A nanobody against a halobacterial penicillinase repressor

Our starting design is a 120-residue nanobody, modelled against a largely helical surface of a penicillinase repressor from Halobacteria. Every structure here is predicted, and every binding outcome is computed from those structures rather than measured.

The target, possibly one domain of the full protein, is: MTMRDQIWNAALEQLVAKGKFKAAEVMDELDLSERQRQTVRRTLRQLEEQGWLSRESKQSGIWRLGKKGRMLLNVSEDTIDESRE

The starting binder is: QVQLQESGGGLVQAGGSLRLSCAASGSKFIILYTGWYRQAPGKEREFVAGINYNGDTNYADSVKGRFTISRDNDTVYLQMNSLKPEDTAVYYCAALVPAFSGPLGLTTYWGQGTQVTVSS

Modelled complex:
């Protein structure tokens, strides 16, 4: 399990619970240090670029589900067949 | 890693009931969807029932009204009532979890299966 997987999972937990999060909340959930802040920020930007997350602007510190991310909350049995191990 | 373990299978007479459990253990991941699937000898695996993160459920037509899927914490259950010999199969649970590099941002974990045998 990679650090990027852990960041993605922690982000989704925050989004499901609160609808939004800040990078610091992901860092706290994963017990990450300030040394790892840039890795977290880079991962969140990659998820945004891919459509899983969104922000109001590139300067915003508040992350929300993106268009693709909202689809994850409605996954079905067909999704299991398409997302092979 | 997430590990799934099915339990509750066995031999039962037609008209009987069984309750299957799918327990998740290992690394803590949010599970976005859990499904039950079954495979009879010589047949393809088929969908039985599923439950998503929001609690929405879905069932195959062949089991509607007889089977009920539910979730309690990290365990998903399949209550099987009014069992028929046609329900005889190995039952598998499967879970969708977030994976950064996976297709659609997800990956699937499968259990090893539990045998259900319904005699006439």
């Amino acid at each position: 399990m990679t650090m990027r997987d852990q960041i993605w999972n922690a982000a989704l937990e925050q989004l499901v619970a609160k609808g939004k999060f800040k990078a610091a909340e992901v860092m706290d959930e994963l017990d990450l240090s300030e040394r790892q802040r840039q890795t977290v920020r880079r991962t969140l930007r990659q998820l945004e670029e891919q459509g899983w997350l969104s922000r109001e602007s590139k300067q915003s510190g508040i992350w929300r589900l993106g268009k693709k991310g909202r689809m994850l909350l409605n996954v079905s049995e067909d999704t299991i067949d398409e997302s092979r191990e | 890693q997430v590990q799934l373990q099915e339990s509750g299978g066995g031999l039962v007479q037609a008209g009987g009931s069984l309750r299957l459990s799918c327990a998740a253990s290992g690394s803590k991941f949010i599970i976005l969807y859990t499904g039950w699937y079954r495979q009879a000898p010589g047949k393809e695996r088929e969908f039985v029932a599923g439950i998503n993160y929001n609690g929405d459920t879905n069932y195959a037509d062949s089991v509607k009204g007889r089977f009920t899927i539910s979730r309690d914490n990290d365990t998903v259950y399949l209550q099987m009532n009014s069992l028929k010999p046609e329900d005889t199969a190995v039952y598998y649970c499967a879970a969708l979890v977030p994976a950064f590099s996976g297709p659609l941002g997800l990956t699937t974990y499968w259990g090893q299966g539990t045998q259900v045998t319904v005699s006439s």

We number each chain sequentially, without an antibody scheme. In the binder's CDR1 loop, Ser27 and Phe29 lie against target Met1, while Ile30 reaches target Asn9, Leu12, Glu13 and Val16. In CDR3, Pro98 rests on target Trp8, Asn9 and Leu12, and Phe100 settles among helical residues nearby. Binder Tyr33, Leu96 and several framework residues meet the target's C-terminal stretch, where binder Arg45 forms a salt bridge with target Asp81. Mutations are always in the binder, each time made on the best design so far.

We begin with Tyr53 to Phe, Leu96 to Val and Gly105 to Asp. Tyr53, in CDR2, touches target Val16. In CDR3, Leu96 covers target Val75, Thr79 and Ile80, and the Gly105 backbone hydrogen-bonds to target Trp8. The short version of the prediction: likely worse binding. No reliable pose emerges, so we can't assign the blame, and we keep the starting design.

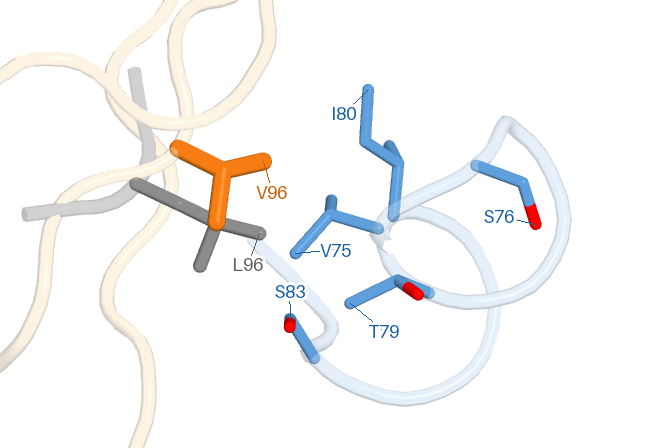
Leu96 to Val beside target Val75, Thr79 and Ile80, with the old side chain gray, the new one orange and target residues blue. These views use one predicted model apiece and draw its polar contacts as dashes; the text counts only contacts that most of the models share.

Next come Ser27 to Leu, Ile30 to Lys and Tyr53 to Phe. Ser27 touches target Met1, while Ile30 and Tyr53 share target Val16. This set is predicted to be a large setback, and its placement is uncertain. A charged lysine may sit poorly against the target's hydrophobic Leu12 and Val16, though that mutation isn't isolated.

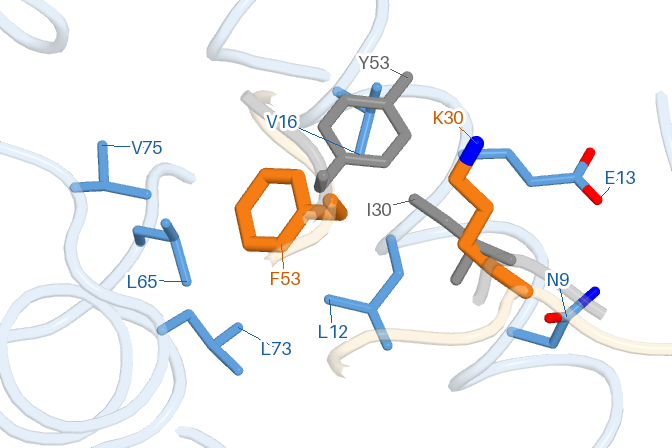
Ile30 to Lys and Tyr53 to Phe, with target Leu12, Glu13, Val16 and Leu73.

Now take Pro98 to Leu, Phe100 to Met and Gly105 to Trp, all in CDR3. Pro98 and Gly105 meet target Trp8, and Phe100 lies among target Arg4, Asp5, Thr43, Gln46 and Leu47. The modelled interaction suffers badly. There is no trustworthy pose to inspect, but together these mutations may change the loop's shape too much.

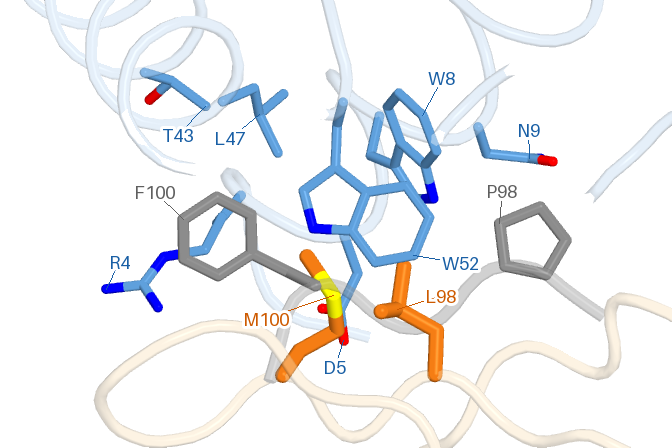
Phe100 to Met and Pro98 to Leu, near target Arg4, Trp8, Thr43 and Leu47.

Consider Ser27 to Tyr alone, where the small CDR1 serine touches only target Met1. In short, we expect much better binding. Tyrosine keeps that contact and extends to target Gln6, so its ring probably covers surface that serine cannot reach. Elsewhere, binder Ile30 loses target Leu12, and binder Asn54 loses its hydrogen bond to the target's Leu73 backbone. We carry Tyr27 forward.

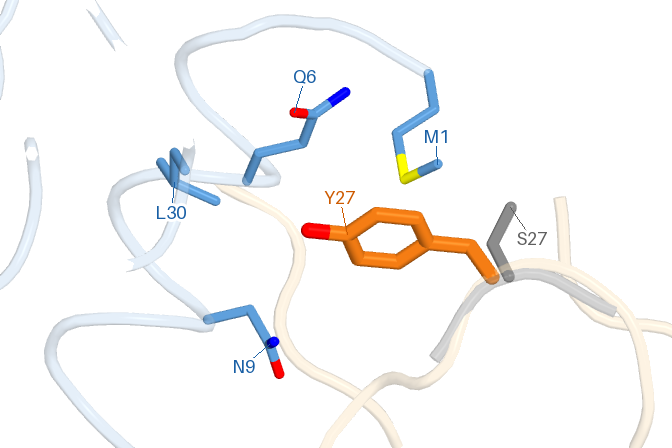
Ser27 to Tyr, with target Met1, Gln6, Asn9 and Leu30.

On that background we have Leu32 to Phe, Pro98 to Thr and Gly105 to Phe. Leu32, in CDR1, only grazes target Leu12, Leu72 and Val75, while the other two meet target Trp8. The combination is likely a major setback for predicted binding. No dependable pose appears, and either the added bulk or the missing proline could be responsible.

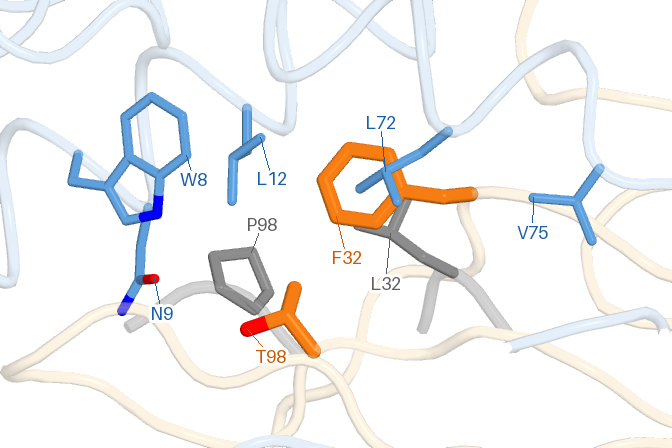
Leu32 to Phe and Pro98 to Thr, near target Trp8, Leu12 and Leu72.

What about Pro98 to Ala by itself? The proline ring lies against target Trp8, Asn9 and Leu12. The computed interaction suffers severely, and the binder can't be placed with confidence. Proline both offers a compact nonpolar surface and restricts the backbone, so alanine may give up packing and loop shape at once.

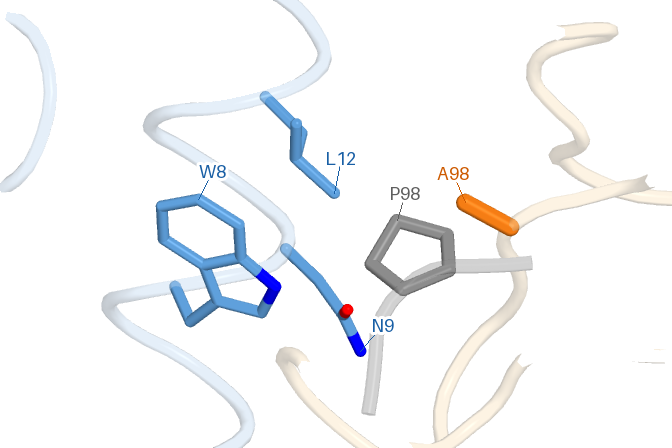
Pro98 to Ala beside target Trp8, Asn9 and Leu12.

The next design combines Tyr27 to Ala, Asn58 to Ala and Gly105 to Ile. Tyr27 covers target Met1 and Gln6, Asn58 in CDR2 brushes target Glu77, and Gly105 bonds to target Trp8. The short version: much worse predicted binding, with no settled pose. Removing the tyrosine ring plausibly contributes, but the other mutations may too.

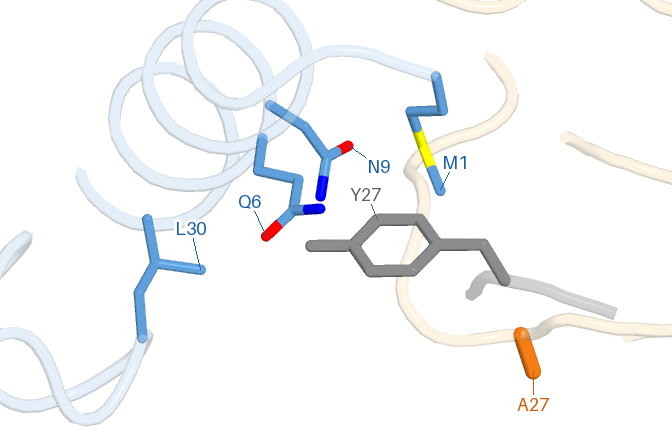
Tyr27 to Ala, laid onto the earlier design's pose, near target Met1 and Gln6.

Phe29 to Leu replaces a CDR1 ring that rests on target Met1 and Asn9. This is expected to be a large setback. Leucine touches the same partners, binder Ile30 and Asn54 even recover their lost contacts, and binder Ala94 leaves target Ile80. Those contacts don't explain so large a drop, though a flat aromatic face may simply fit better here.

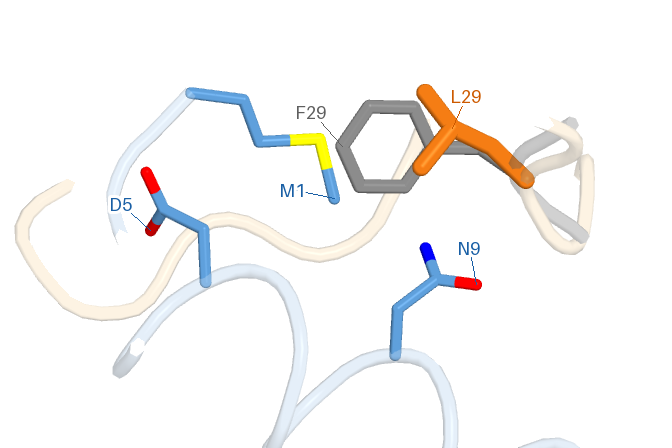
Phe29 to Leu, with target Met1, Asp5 and Asn9.

Now we change Tyr27 to Thr, Ile30 to Val and Gly105 to Leu. Tyr27 meets target Met1 and Gln6, Ile30 meets target Asn9, Glu13 and Val16, and Gly105 bonds to target Trp8. The predicted interaction suffers greatly. Thr27 makes no lasting contact, and Val30 keeps its backbone bond to target Asn9 but trades Glu13 and Val16 for Leu12. Leu105 keeps its backbone bond too and leans on target Trp8 and Trp52. The CDR1 losses may outweigh that added packing.

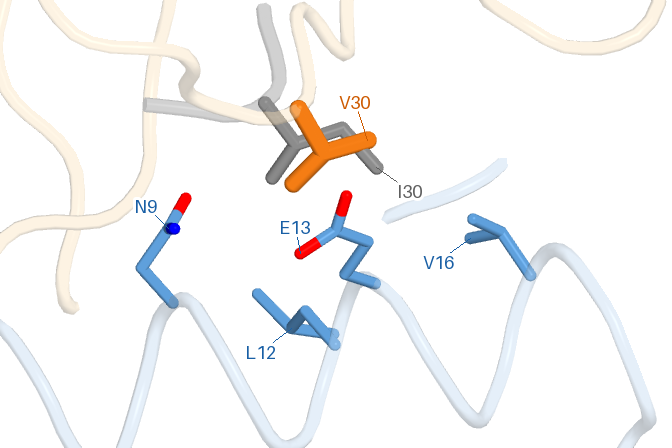
Ile30 to Val beside target Asn9, Leu12, Glu13 and Val16.

Asp56 to Gly removes a CDR2 side chain that has no regular partner on the target. The prediction in brief: likely no change. Glycine also stays clear of the target, which probably explains the tolerance, although binder Tyr33 loses its hydrogen bond to the target's Glu77 backbone. We keep Asp56.

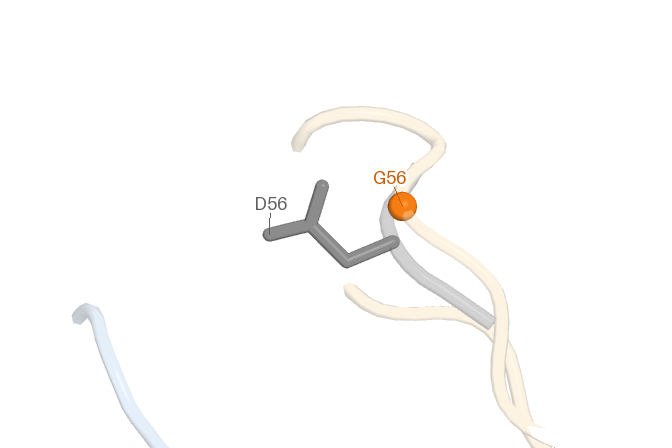
Asp56 to Gly, with no target residue near enough to draw.

Then comes Leu106 to Thr, where the CDR3 leucine lies against target Leu72. This is likely an improvement in modelled binding. Threonine only skims that residue, but binder Ile30 regains target Leu12, and binder Asn54 both touches target Leu73 and bonds to its backbone. Binder Ala94 loses target Ile80. Perhaps the smaller side chain lets the other loops settle closer. Thr106 joins Tyr27 in the best design so far.

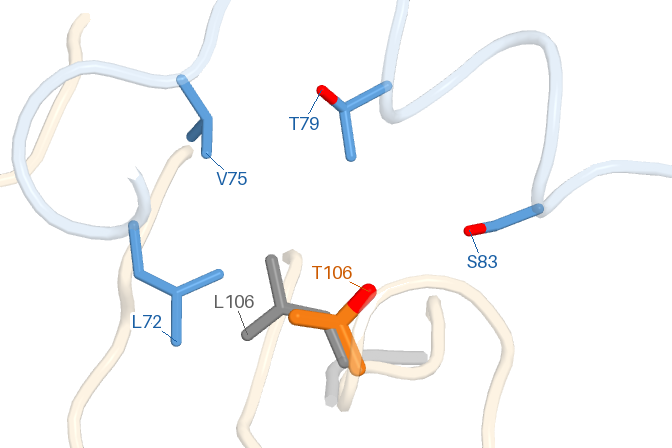
Leu106 to Thr, with target Leu72, Val75, Thr79 and Ser83.

Tyr27 to Ser puts the original residue back where the ring meets target Met1 and Gln6. The computed interaction suffers. Serine holds on to target Met1 alone, and binder Phe100 gains packing against target Asp5. Tyrosine has now beaten serine on two backgrounds, which supports the idea that its reach matters, and it stays.

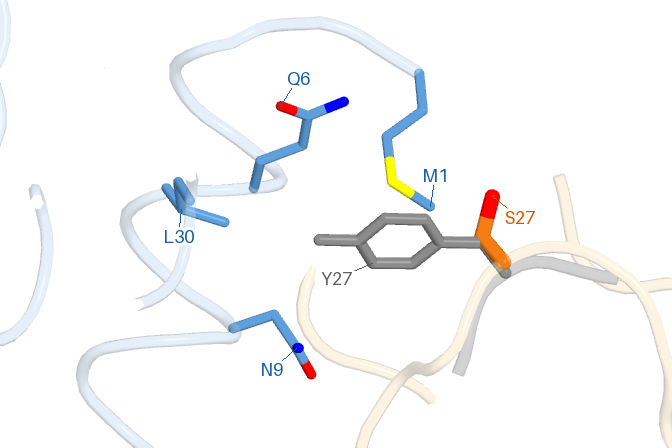
Tyr27 to Ser near target Met1, Gln6 and Asn9.

In CDR2, Asn52 to Leu changes a residue in light contact with target Leu73, Asn74 and Val75. The short version: we expect worse binding. Leucine finds no stable partner, binder Tyr33 leaves target Val75, and binder Tyr33 and Asn54 both lose hydrogen bonds to the target backbone. Binder Thr106 does gain packing on target Leu72. The polar asparagine may help position the residues around it.

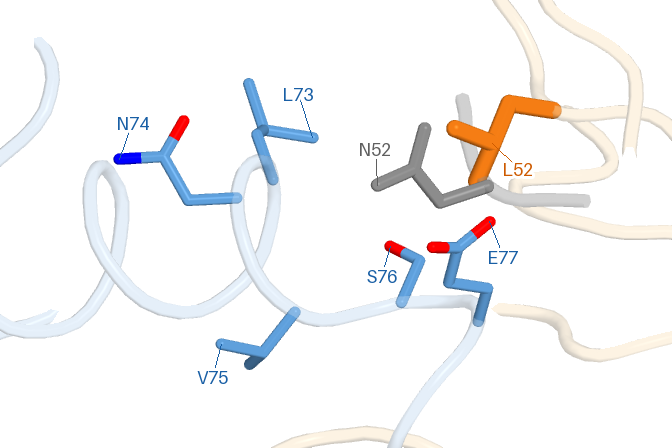
Asn52 to Leu beside target Leu73, Asn74 and Val75.

Phe29 to Val puts a short, branched side chain where the ring meets target Met1 and Asn9. It is predicted to be a setback. Valine retains both partners, while binder Ile30 slips off target Val16. Since leucine and valine both fall short, hydrophobicity alone seems insufficient, and the ring's size or shape probably matters.

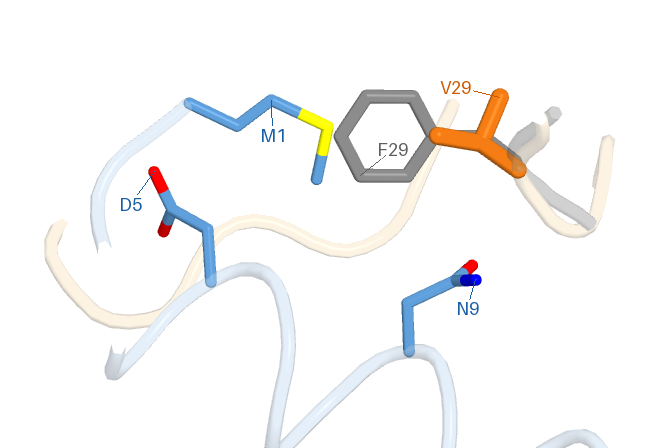
Phe29 to Val, with target Met1, Asp5 and Asn9.

With Pro98 to Met, a longer nonpolar side chain replaces the ring against target Trp8, Asn9 and Leu12. The modelled interaction suffers heavily, and no convincing pose remains. Neither small alanine nor larger methionine can stand in here, which points toward proline's particular shape and backbone restraint.

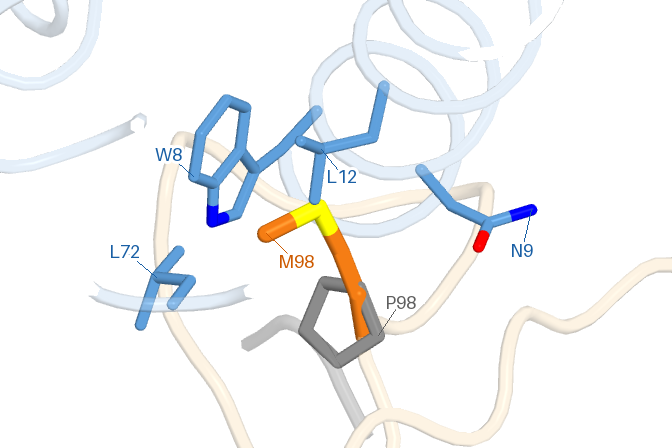
Pro98 to Met, laid onto the earlier design's pose, near target Trp8, Asn9 and Leu12.

Now look at Tyr33 to Lys. This CDR1 tyrosine lies across target Val75, Ser76, Glu77 and Ile80 and bonds to the Glu77 backbone. In short, predicted binding is much worse. Lysine merely brushes target Val75, and the binder shifts. Its Phe100 and Thr106 gain packing, but its Tyr27 loses target Gln6, its Phe47 loses target Glu77, and its Asn54 loses the bond to target Leu73. A positive charge near the target's glutamate apparently doesn't make up for that disturbance.

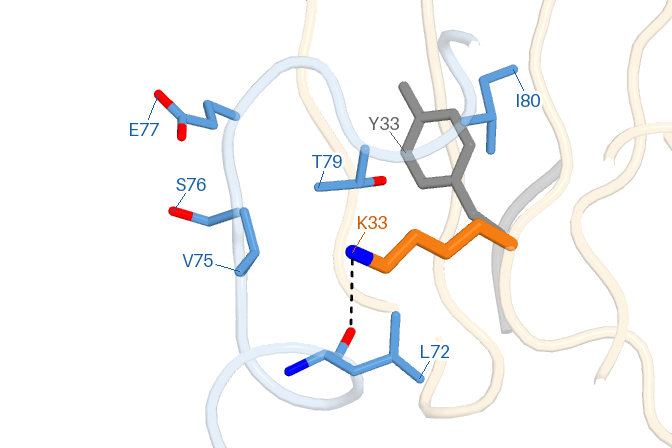
Tyr33 to Lys beside target Val75, Ser76, Glu77 and Ile80.

We turn to Asn54 to Met, Ala95 to Ile and Phe100 to Glu. Asn54, in CDR2, hydrogen-bonds to target Asn74 and the Leu73 backbone. In CDR3, Ala95 has no regular partner, while Phe100 nestles against target Arg4, Thr43, Gln46 and Leu47 and bonds through its backbone to target Asp5. This design is likely a large setback for predicted binding, and its pose is unresolved. Swapping the ring for a negative charge beside target Asp5 could be costly, but so could losing the asparagine's hydrogen bonds, and we can't separate the effects.

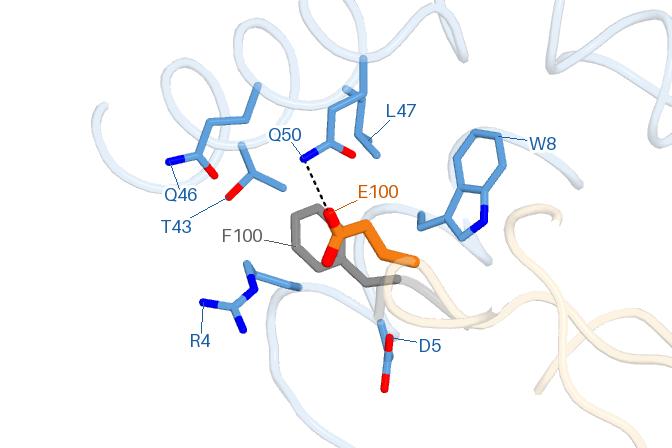
Phe100 to Glu among target Arg4, Asp5, Thr43, Gln46 and Leu47.

Another design brings Tyr33 to His, Leu96 to Glu and Gly102 to Ser. Tyr33 and Leu96 both cover target Val75 and Ile80, while Gly102, in CDR3, has no consistent contact. The computed interaction benefits. Yet none of the new residues holds a contact with the target. The pose shifts, and binder Tyr37, Phe47 and Asn54 give up contacts, while binder Phe100 gains packing on target Asp5 and binder Thr106 on target Leu72. The new seating may suit the helical surface better, but the contacts don't fully explain the gain, and no single mutation earns the credit. We carry all three forward.

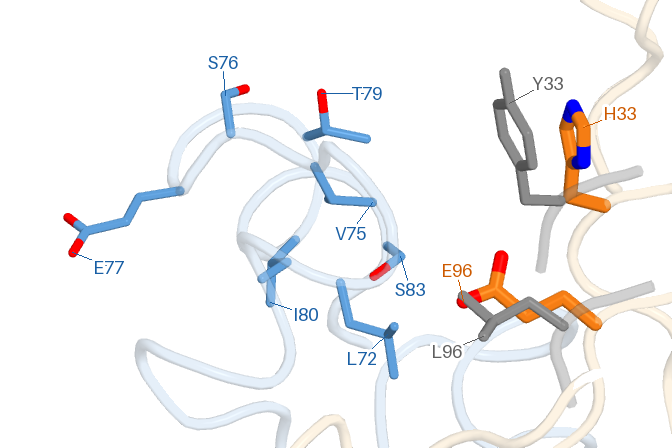
Tyr33 to His and Leu96 to Glu, near target Val75, Glu77, Thr79 and Ile80.

From there we have Tyr53 to Phe, Pro98 to Asn and Phe100 to Ala. Tyr53 now touches target Val16 and Leu73 and bonds to the Leu73 backbone. Pro98 still rests on target Trp8, Asn9 and Leu12, and Phe100 on target Arg4, Asp5, Thr43, Gln46 and Leu47. The short version: we expect much worse binding. Without a credible pose we can only infer why. Losing the proline may be enough, though the missing hydroxyl at 53 and ring at 100 could add to the cost.

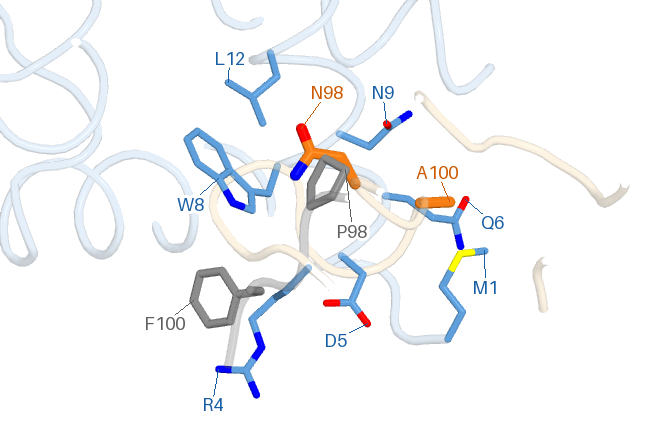
Phe100 to Ala and Pro98 to Asn, laid onto the earlier design's pose, near target Arg4, Asp5, Trp8, Asn9 and Leu12.

So the best design overall carries Ser27 to Tyr, Tyr33 to His, Leu96 to Glu, Gly102 to Ser and Leu106 to Thr. It is predicted to bind far better than the start, and its interface is modelled with confidence.

Its sequence is: QVQLQESGGGLVQAGGSLRLSCAASGYKFIILHTGWYRQAPGKEREFVAGINYNGDTNYADSVKGRFTISRDNDTVYLQMNSLKPEDTAVYYCAAEVPAFSSPLGTTTYWGQGTQVTVSS

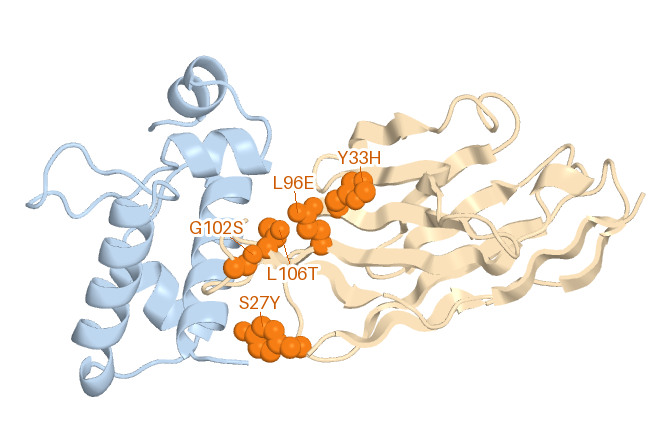
The whole final complex, with the target pale blue, the binder pale orange and the side chains that differ from the start as orange spheres.

What does this target want from a binder? The predictions favor rings and nonpolar side chains along its N-terminal helix. In CDR1, that means a tyrosine at 27 reaching target Met1 and Gln6, a phenylalanine at 29 over target Met1 and Asn9, and probably an isoleucine at 30 against target Leu12 and Val16. In CDR3, it means proline at 98 beside target Trp8. Binder Phe100, Gly105 and Tyr53 also look worth keeping for their packing or hydrogen bonds, though they were only ever changed alongside other residues. Near target Leu72 and Leu73, the models prefer the binder's polar Thr106 and Asn52 to leucine.

The predictions argue against replacing binder Pro98, giving up the rings at 27 and 29, or putting lysine at 33. Packing on target Val75 through Ile80 appears more negotiable, since the best design lets it go, but binder His33, Glu96 and Ser102 are supported only as a set.